How does a binder hold a surface where greasy side chains lie among serines, asparagines and charges? It must cover the hydrocarbon while replacing the water it strips from polar groups. A largely helical site on a nucleotidyltransferase domain-containing protein from Candidatus Acidulodesulfobacterales poses this problem to a nanobody. No measurements stand behind these structures or outcomes; all are predictions.

Target: MKSLKTLNLKDNEVQAITELKKRILQLYPDAAIVLFGSKARGDFNKDSDIDLLILLDAAVNSKVESNIISNALSNVYLKYPDNVFNILIKNENEWNHYKGNPFLKENINKEGIYI

Starting nanobody: QVQLQESGGGLVQPGGSLRLSCAASGRITKDDYRSWFRQAPGKEREFVAVASGDEGKTFYADSVQGRFTVSRDDAKNTVYLQMNSLKPEDTAVYYCAIFDKGRGGGYKFYWGQGTQVTVSS

Predicted starting complex, target first:
């Protein structure tokens, strides 16, 4: 599995992802965070989003999403405002039985980097 | 692109009430999260309340639960914070924030300029 530091990301992006991971784990200590998309593949440009999958033991509802947005992502945007995150928040069991875009599931399984 | 205009801050005695308003200009989705945060001197900005567009749910920080009520008016692109039973520890700059879950999954967080709330004898 590739480490975040071996990817050709900007220092600002590495710092933003690291801070977000820290704050999410403070809220949900058992969370897994997976970088996917162009940043994980290495074929990104300056306008590319940071694509993250956040896997939780807890059921994912508007309360959980609000908690992550309000008490993790908001702080990261304040400190690192030039970053744009594309965040998918899923319960781990539901992810294992994901009925959405099957190409997304397959791509994350192949290219995702646990961070 | 989205501008937030806050109003309603001021000086109030302990036990008093204030109602904050925040009007958004520009287009945002109805699935957005409309929130209030606050920042006391020397402290990190902290979450106060959020109204989701989905299902109309509201969530509050423990410190304000039962005293503050967040609401939204989607037709006016406005979020409100009714603050009752105010305490000196509620003294802070209050910020409106909107978290817009854009159609492509990207997330934008928009902040207001802040309005001062002072609770003092």
């Amino acid at each position: 599995m590739k480490s975040l530091k071996t990817l050709n990301l900007k220092d600002n992006e590495v710092q933003a992802i690291t801070e977000l991971k820290k704050r999410i784990l403070q809220l949900y200590p058992d969370a897994a965070i997976v970088l996917f998309g162009s940043k994980a593949r290495g074929d990104f440009n300056k306008d590319s989003d940071i694509d993250l999958l956040i896997l939780l033991d807890a059921a994912v509802n508007s309360k959980v999403e609000s908690n992550i947005i309000s008490n993790a992502l908001s702080n990261v945007y304040l400190k690192y405002p030039d970053n744009v995150f594309n965040i998918l928040i899923k319960n781990e069991n539901e992810w294992n039985h994901y009925k959405g875009n099957p190409f997304l599931k397959e791509n994350i399984n192949k290219e995702g980097i646990y961070i | 692109q989205v501008q937030l205009q806050e109003s309603g801050g001021g000086l109030v005695q302990p036990g008093g009430s204030l109602r904050l308003s925040c009007a958004a200009s520009g287009r945002i989705t109805k699935d957005d999260y409309r929130s209030w945060f606050r920042q006391a001197p020397g402290k990190e900005r902290e979450f106060v309340a959020v109204a989701s567009g989905d299902e109309g749910k509201t969530f509050y920080a423990d410190s304000v639960q039962g005293r503050f009520t967040v609401s939204r008016d989607d037709a006016k692109n406005t979020v409100y914070l009714q603050m009752n039973s105010l305490k000196p520890e509620d003294t802070a700059v209050y910020y409106c924030a909107i978290f817009d879950k854009g159609r492509g999954g990207g997330y934008k967080f928009y902040w207001g300029q802040g309005t001062q709330v002072t609770v003092s004898s």

Numbering is sequential along each chain, not by an antibody scheme. Every substitution is in the binder, and each mutant is built on and compared with the incumbent, the best design so far.

Q: In CDR3, Phe99 rests on target Ile69, and Phe109 on target Ser74 and Tyr77. How would p.Phe99Tyr/p.Phe109Leu fare against the incumbent?

A: Likely far worse. No reliable binding position emerges. An added hydroxyl, a lost ring or both could be responsible.

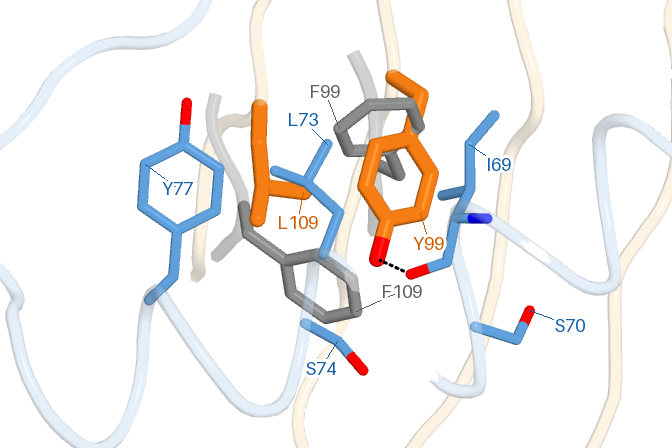
p.Phe99Tyr/p.Phe109Leu near target Ile69, Ser74 and Tyr77, with old side chains gray, new ones orange and target residues blue. Only one of the repeated predictions is pictured each time, with dashes for its possible hydrogen bonds; the text goes by what most predictions agree on, which may be fewer bonds.

Q: In CDR2, Lys57 grazes target Ser62, while Phe59 covers target Ser62, Lys63 and Ser66. Is p.Lys57Ser/p.Phe59Glu better, worse or a tie?

A: Worse, by prediction, with uncertain placement. Glutamate might seem a partner for target Lys63, but it probably cannot replace a ring's broad face. Losing Lys57 may also matter.

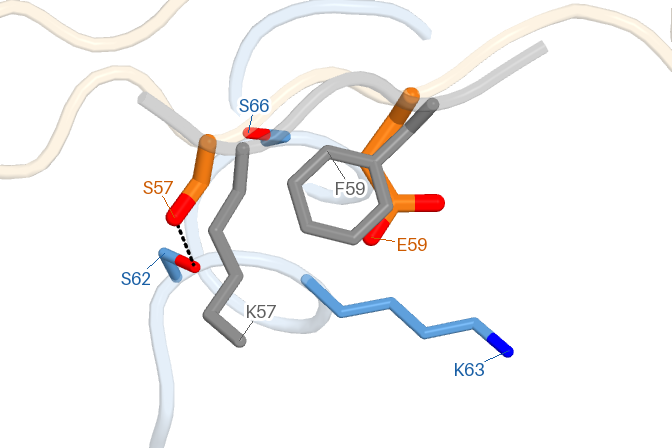
p.Lys57Ser/p.Phe59Glu beside target Ser62, Lys63 and Ser66.

Q: Binder Phe59 lies over target Ser62, Lys63 and Ser66, and Phe99 over target Ile69. How does p.Phe59Tyr/p.Phe99Asn alter recognition?

A: Predicted recognition worsens greatly, and the binder finds no dependable seat. Tyrosine keeps its ring, so the small, polar asparagine facing hydrocarbon is the likelier culprit, though neither is tested alone.

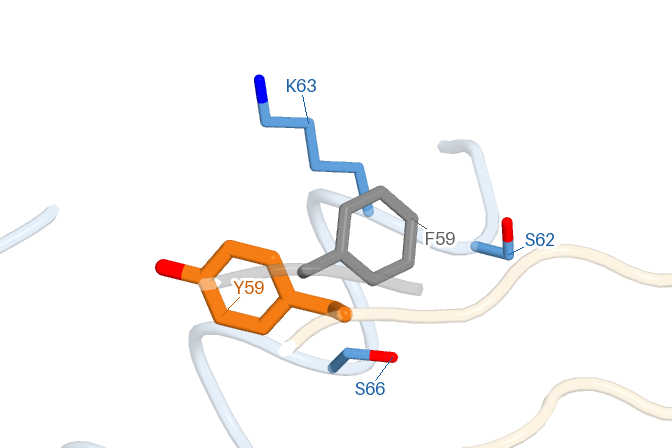
p.Phe59Tyr beside target Ser62, Lys63 and Ser66.

Q: Tyr33 in CDR1 hydrogen-bonds to target Glu65 and leans on it, Ser66 and Ile69; binder Phe59 also meets Ser66. Is p.Tyr33Phe/p.Phe59Val a gain or a loss?

A: Seemingly a large loss in the model, with no trustworthy complex. Removing a hydrogen-bond donor and a ring together may loosen this end of the helix.

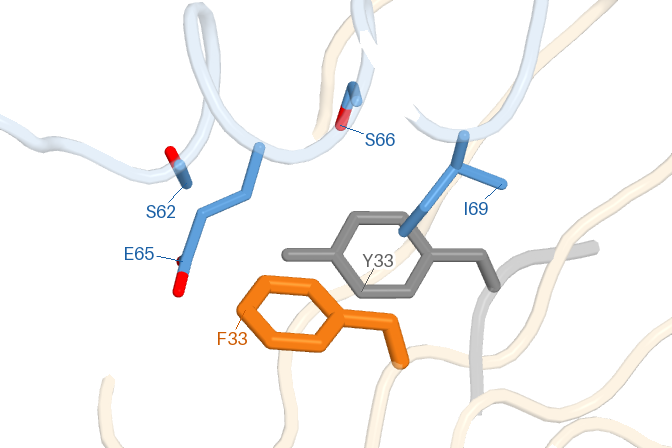
p.Tyr33Phe among target Ser62, Glu65, Ser66 and Ile69.

Q: Binder Phe99 contacts target Ile69, and Gly105 in CDR3 brushes target Phe85, Asn86 and Ile87. How would p.Phe99Tyr/p.Gly105Lys compare?

A: Likely on par, so the incumbent stays. Tyr99 keeps target Ile69 and reaches Leu73, while Lys105 finds no lasting partner. Tyrosine seems tolerable here, which casts suspicion on p.Phe109Leu in the first mutant.

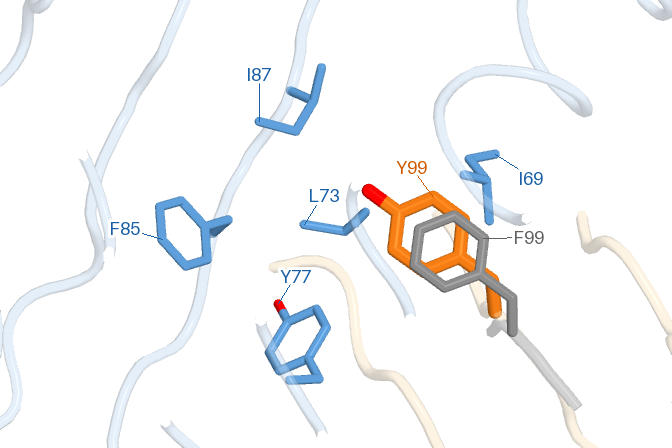
p.Phe99Tyr near target Ile69, Leu73 and Tyr77.

Q: Binder Phe99 presents a flat ring to target Ile69. Does p.Phe99Ile rate as better, worse or a tie?

A: The prediction is worse. Ile99 still meets target Ile69, and the backbone of framework Arg45 gains a hydrogen bond to target Asn75, but binder Tyr33 loses its packing against Glu65 and Ser66. This lone substitution suggests that greasiness is insufficient: the ring's shape may help seat its neighbours.

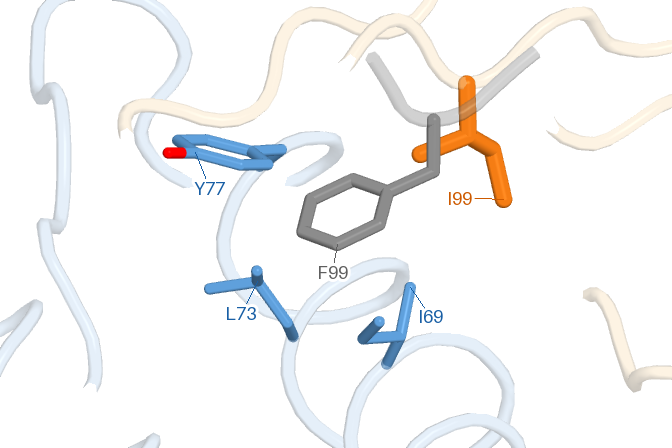
p.Phe99Ile near target Ile69, Leu73 and Tyr77.

Q: Binder Phe99 meets target Ile69. Tyr107 in CDR3 lies against target Leu73, and its backbone hydrogen-bonds to target Tyr77 and the backbone of Phe85. What does p.Phe99Met/p.Tyr107Pro do to recognition?

A: Modelled recognition deteriorates sharply, leaving the placement unresolved. Proline has no amide hydrogen and restricts the chain, so it may disrupt the backbone pairing. Methionine also removes the ring at 99.

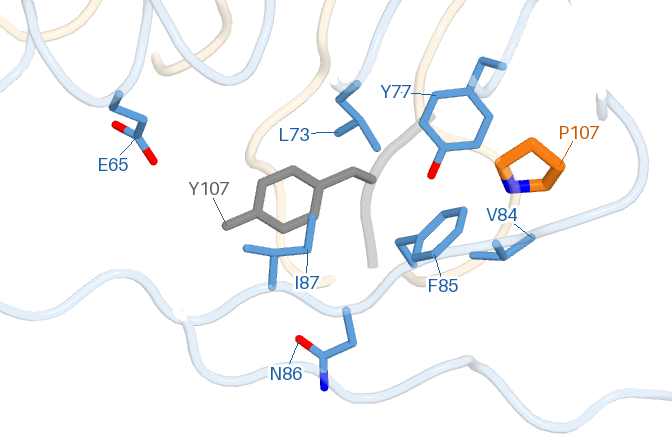
p.Tyr107Pro, laid onto the earlier design's pose, near target Leu73, Tyr77 and Phe85.

Q: Binder Tyr33 bonds to target Glu65 and touches Ser66 and Ile69; Gly105 skims target Phe85, Asn86 and Ile87. Would you call p.Tyr33Phe/p.Gly105Ile a gain or a loss?

A: A predicted loss. Phe33 retains target Ser66 and Ile69 but gives up Glu65, and Ile105 only grazes target Asp49 and Asn86. The missing hydroxyl is a plausible cause, although isoleucine could also stiffen the loop.

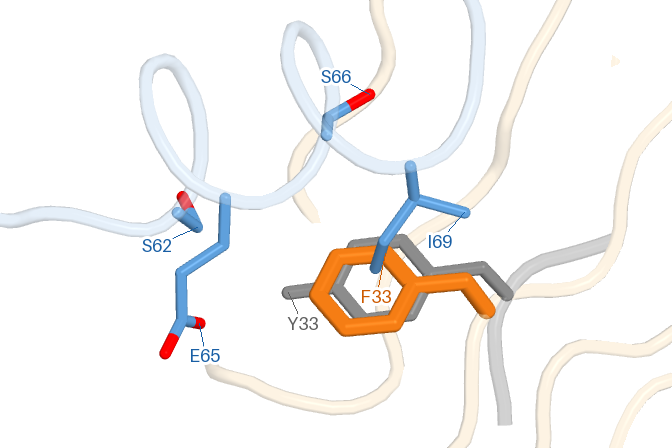
p.Tyr33Phe beside target Glu65, Ser66 and Ile69.

Q: Binder Phe59 covers target Ser62, Lys63 and Ser66, and Phe99 abuts target Ile69. Were the binder to carry p.Phe59Ile/p.Phe99Leu, how would it fare?

A: Likely much worse, with no credible docking arrangement. Both replacements are hydrophobic, so the result hints that size and flatness matter at one or both positions.

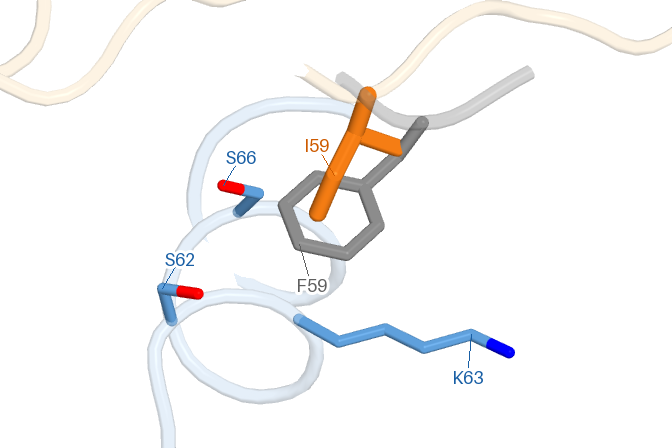
p.Phe59Ile facing target Ser62, Lys63 and Ser66.

Q: Glu55 in CDR2 just reaches target Ser62, which binder Phe59 covers along with Lys63 and Ser66. Better, worse or tie for p.Glu55Leu/p.Phe59Asp?

A: Computed to be worse, and the complex is too uncertain to read contacts from. As with glutamate, an acid at 59 seems a poor exchange for the ring, though Leu55 may share the blame.

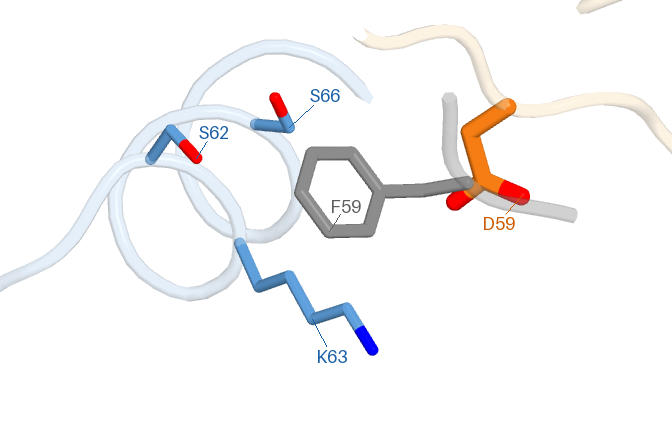
p.Phe59Asp facing target Ser62, Lys63 and Ser66.

Q: Binder Phe99 touches target Ile69; Tyr107 touches target Leu73 and bonds through its backbone to Tyr77 and Phe85. How does recognition respond to p.Phe99Arg/p.Tyr107Trp?

A: It is predicted to worsen severely, with no settled binding mode. Arginine would bring charge to a hydrophobic patch, and tryptophan may crowd the approach to the target's strand.

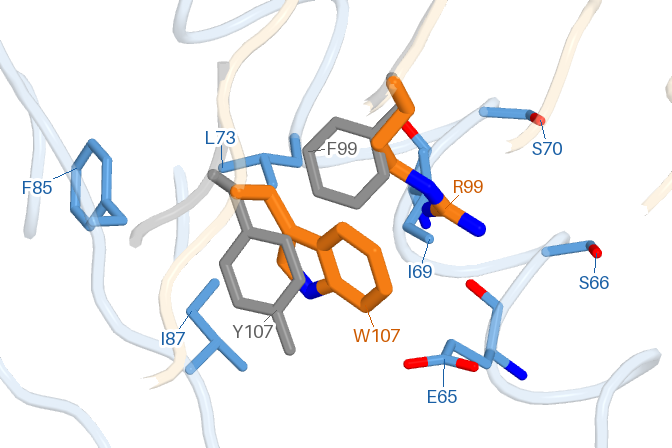
p.Phe99Arg/p.Tyr107Trp, laid onto the earlier design's pose, near target Ile69, Leu73 and Phe85.

Q: Binder Phe59 spans target Ser62, Lys63 and Ser66, and Phe109 spans target Ser74 and Tyr77. Is p.Phe59Leu/p.Phe109Val a gain or a loss?

A: Apparently a loss for predicted binding. Leu59 shifts to target Ser66 and Asn67, releasing Ser62 and Lys63, while Val109 keeps only Tyr77. The smaller side chains probably cover the helix less well.

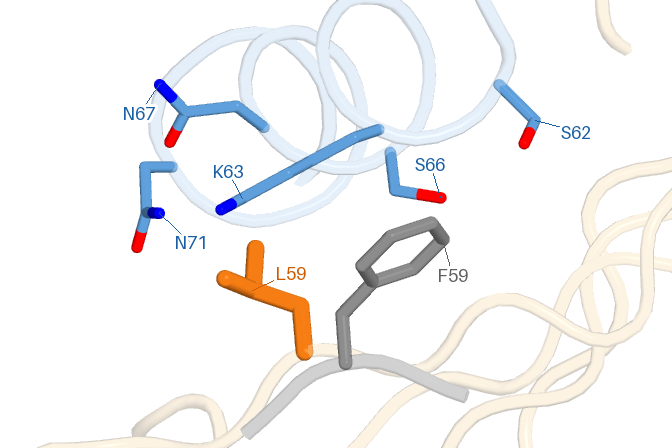
p.Phe59Leu near target Ser62, Lys63, Ser66 and Asn67.

Q: Binder Tyr107 rests against target Leu73, with backbone bonds to Tyr77 and Phe85; neighbouring Lys108 has no regular target contact. How would p.Tyr107Ser/p.Lys108Ser fare?

A: Likely better, and it becomes the incumbent. Ser107 gives up target Leu73 but keeps both backbone bonds, and its hydroxyl adds hydrogen bonds to target Tyr77 and the backbone of Phe85. Ser108 stays out of contact. A short polar side chain seems to suit the strand's edge, though the contribution of removing Lys108 is not separated.

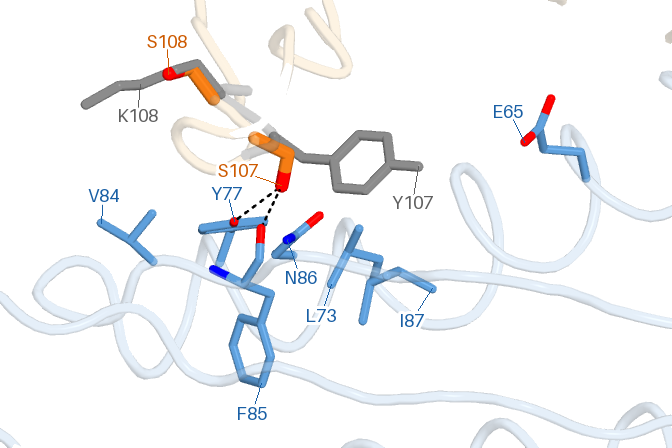
p.Tyr107Ser/p.Lys108Ser near target Leu73, Tyr77 and Phe85.

Q: In this incumbent, Glu55 has no persistent target partner and Gly105 brushes target Asp49. Which label fits p.Glu55Asp/p.Gly105Met: better, worse or tie?

A: Better, as predicted binding goes, so both substitutions carry forward. Asp55 hydrogen-bonds to target Ser62, perhaps because its shorter arm positions the carboxylate well. Met105 only skims target Asp49 and Asn86. Neither can take sole credit, and binder Asp54 now sits close to the like-charged target Glu65.

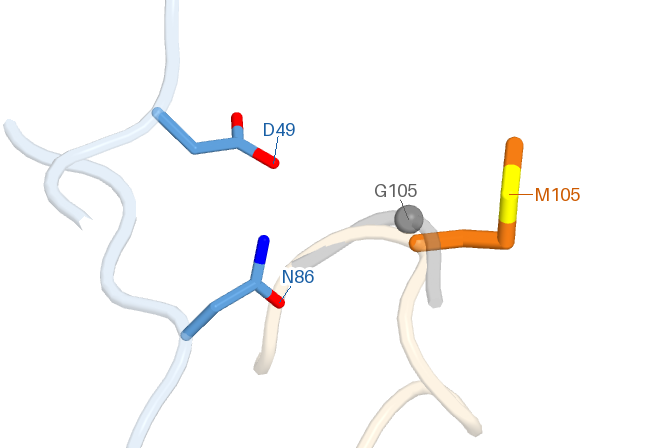
p.Gly105Met near target Asp49 and Asn86.

Q: Gly53 in CDR2 makes no sustained contact with the target. How does p.Gly53Arg affect recognition?

A: Predicted recognition worsens. Arg53 finds no partner, and the decline comes even though binder Asp54 no longer lies close to target Glu65. The contacts do not explain this; the loop may need glycine's small size or flexibility.

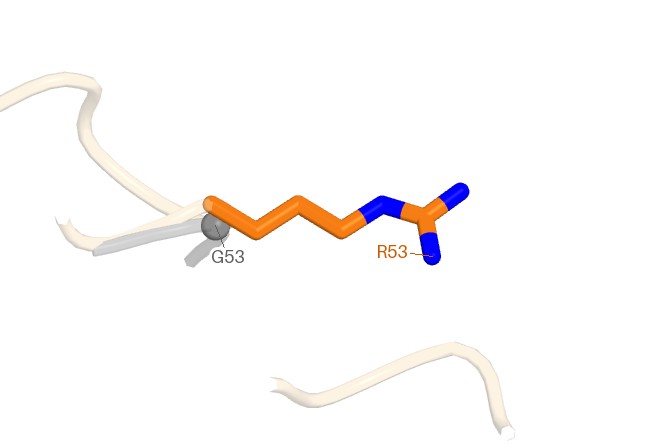
p.Gly53Arg, with no target residue close enough to be drawn.

Q: Asp54 in CDR2 holds its negative charge near target Glu65. Is p.Asp54Tyr a gain or a loss?

A: Seemingly a gain in the model, making this the new incumbent. Tyr54 forms no steady contact, while framework Phe47 picks up target Asn71. The benefit plausibly comes from removing repulsion, so it may owe little to the ring itself.

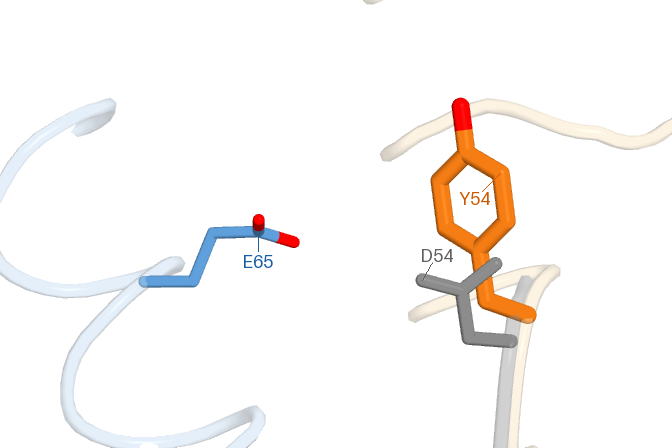
p.Asp54Tyr near target Glu65.

Q: In CDR3, the backbones of Gly104 and Gly106 both hydrogen-bond to target Asn86. Where would p.Gly104Asp/p.Gly106Ile stand against the incumbent?

A: Likely worse, despite many new contacts. Asp104 touches target Leu88, forms a salt bridge with Lys90 and hydrogen-bonds to Tyr98. Ile106 meets target Ile69 and pairs with the backbone of Ile87. Binder Tyr33, Phe99 and Met105 also reach target Ser62, Ser74 and Phe36, respectively.

However, both Asn86 bonds disappear, binder Ser107 loses its side-chain bond to target Tyr77 and its backbone pairing with Phe85, and binder Phe47 leaves Asn71. The loop appears to trade its established fit for a poorer one.

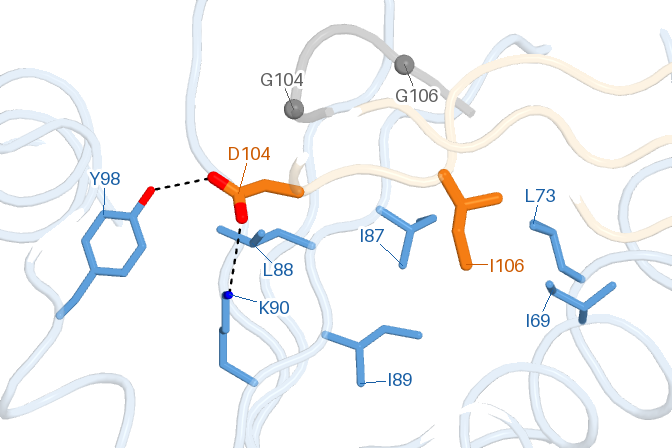
p.Gly104Asp/p.Gly106Ile, with the old binder laid onto the new pose, near target Ile69, Ile87, Leu88, Lys90 and Tyr98.

Q: Binder Tyr33 bonds to target Glu65 and rests on it and Ile69; the backbone of Gly104 bonds to target Asn86. Is p.Tyr33Phe/p.Gly104Asp better, worse or a tie?

A: Far worse, by prediction. Phe33 touches target Ser66 and Ile69 but loses Glu65, and Asp104 has no stable partner. Binder Ser107 loses its backbone pairing with target Phe85, and Phe47 again leaves Asn71. Weakening the hold on helix and strand together may explain the size of the drop.

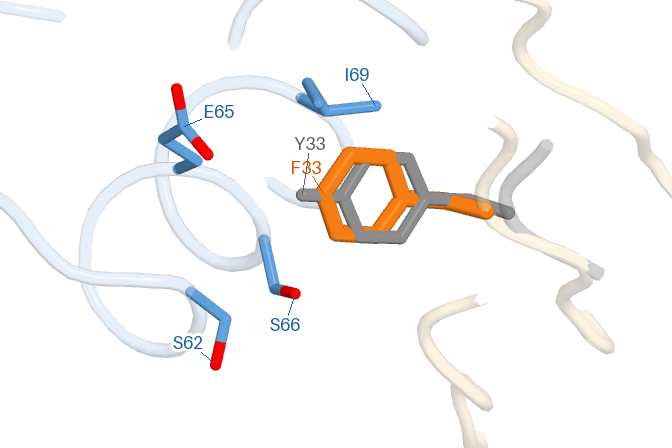
p.Tyr33Phe near target Ser62, Glu65, Ser66 and Ile69.

The best design overall carries p.Asp54Tyr/p.Glu55Asp/p.Gly105Met/p.Tyr107Ser/p.Lys108Ser. It is predicted to bind far better than the starting nanobody, with a confidently modelled interface.

Final nanobody: QVQLQESGGGLVQPGGSLRLSCAASGRITKDDYRSWFRQAPGKEREFVAVASGYDGKTFYADSVQGRFTVSRDDAKNTVYLQMNSLKPEDTAVYYCAIFDKGRGMGSSFYWGQGTQVTVSS

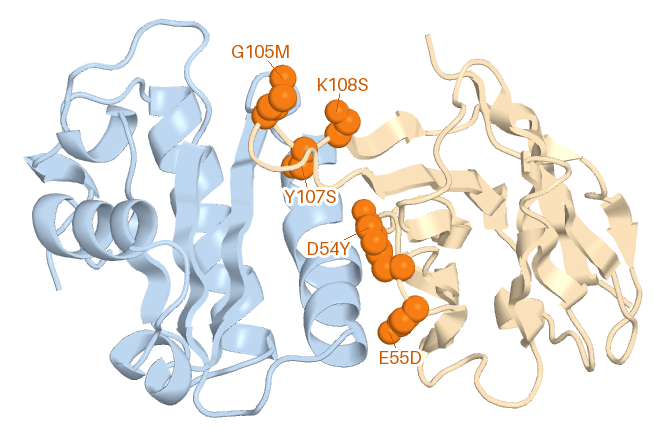
The final complex, with the target pale blue, the binder pale orange and side chains that differ from the start as orange spheres.

Along the target's helix, the predictions favor aromatic rings: binder Phe59 over Ser62, Lys63 and Ser66, Phe99 over Ile69 and Leu73, and Phe109 over Ile69, Ser74 and Tyr77. Tyrosine appears tolerable at 99. The framework, never varied here, extends this cover with Phe37, Phe47, Arg45 and Trp111, and its Glu44 forms a salt bridge with target Arg23.

Around target Glu65, they favor the hydroxyl of binder Tyr33, the positive charge of Lys101 and no acid at 54, with Asp55 bonding to target Ser62. At the strand, they favor binder glycines at 104 and 106 for backbone bonds to target Asn86, and a small hydroxyl-bearing residue at 107 for target Tyr77 and Phe85.

They disfavor aliphatic or charged replacements for the rings, phenylalanine at 33, arginine at 53, proline or tryptophan at 107, and new contacts that cost the strand pairing. Most of these preferences are inferred from paired substitutions; only p.Phe99Ile, p.Gly53Arg and p.Asp54Tyr are tested alone.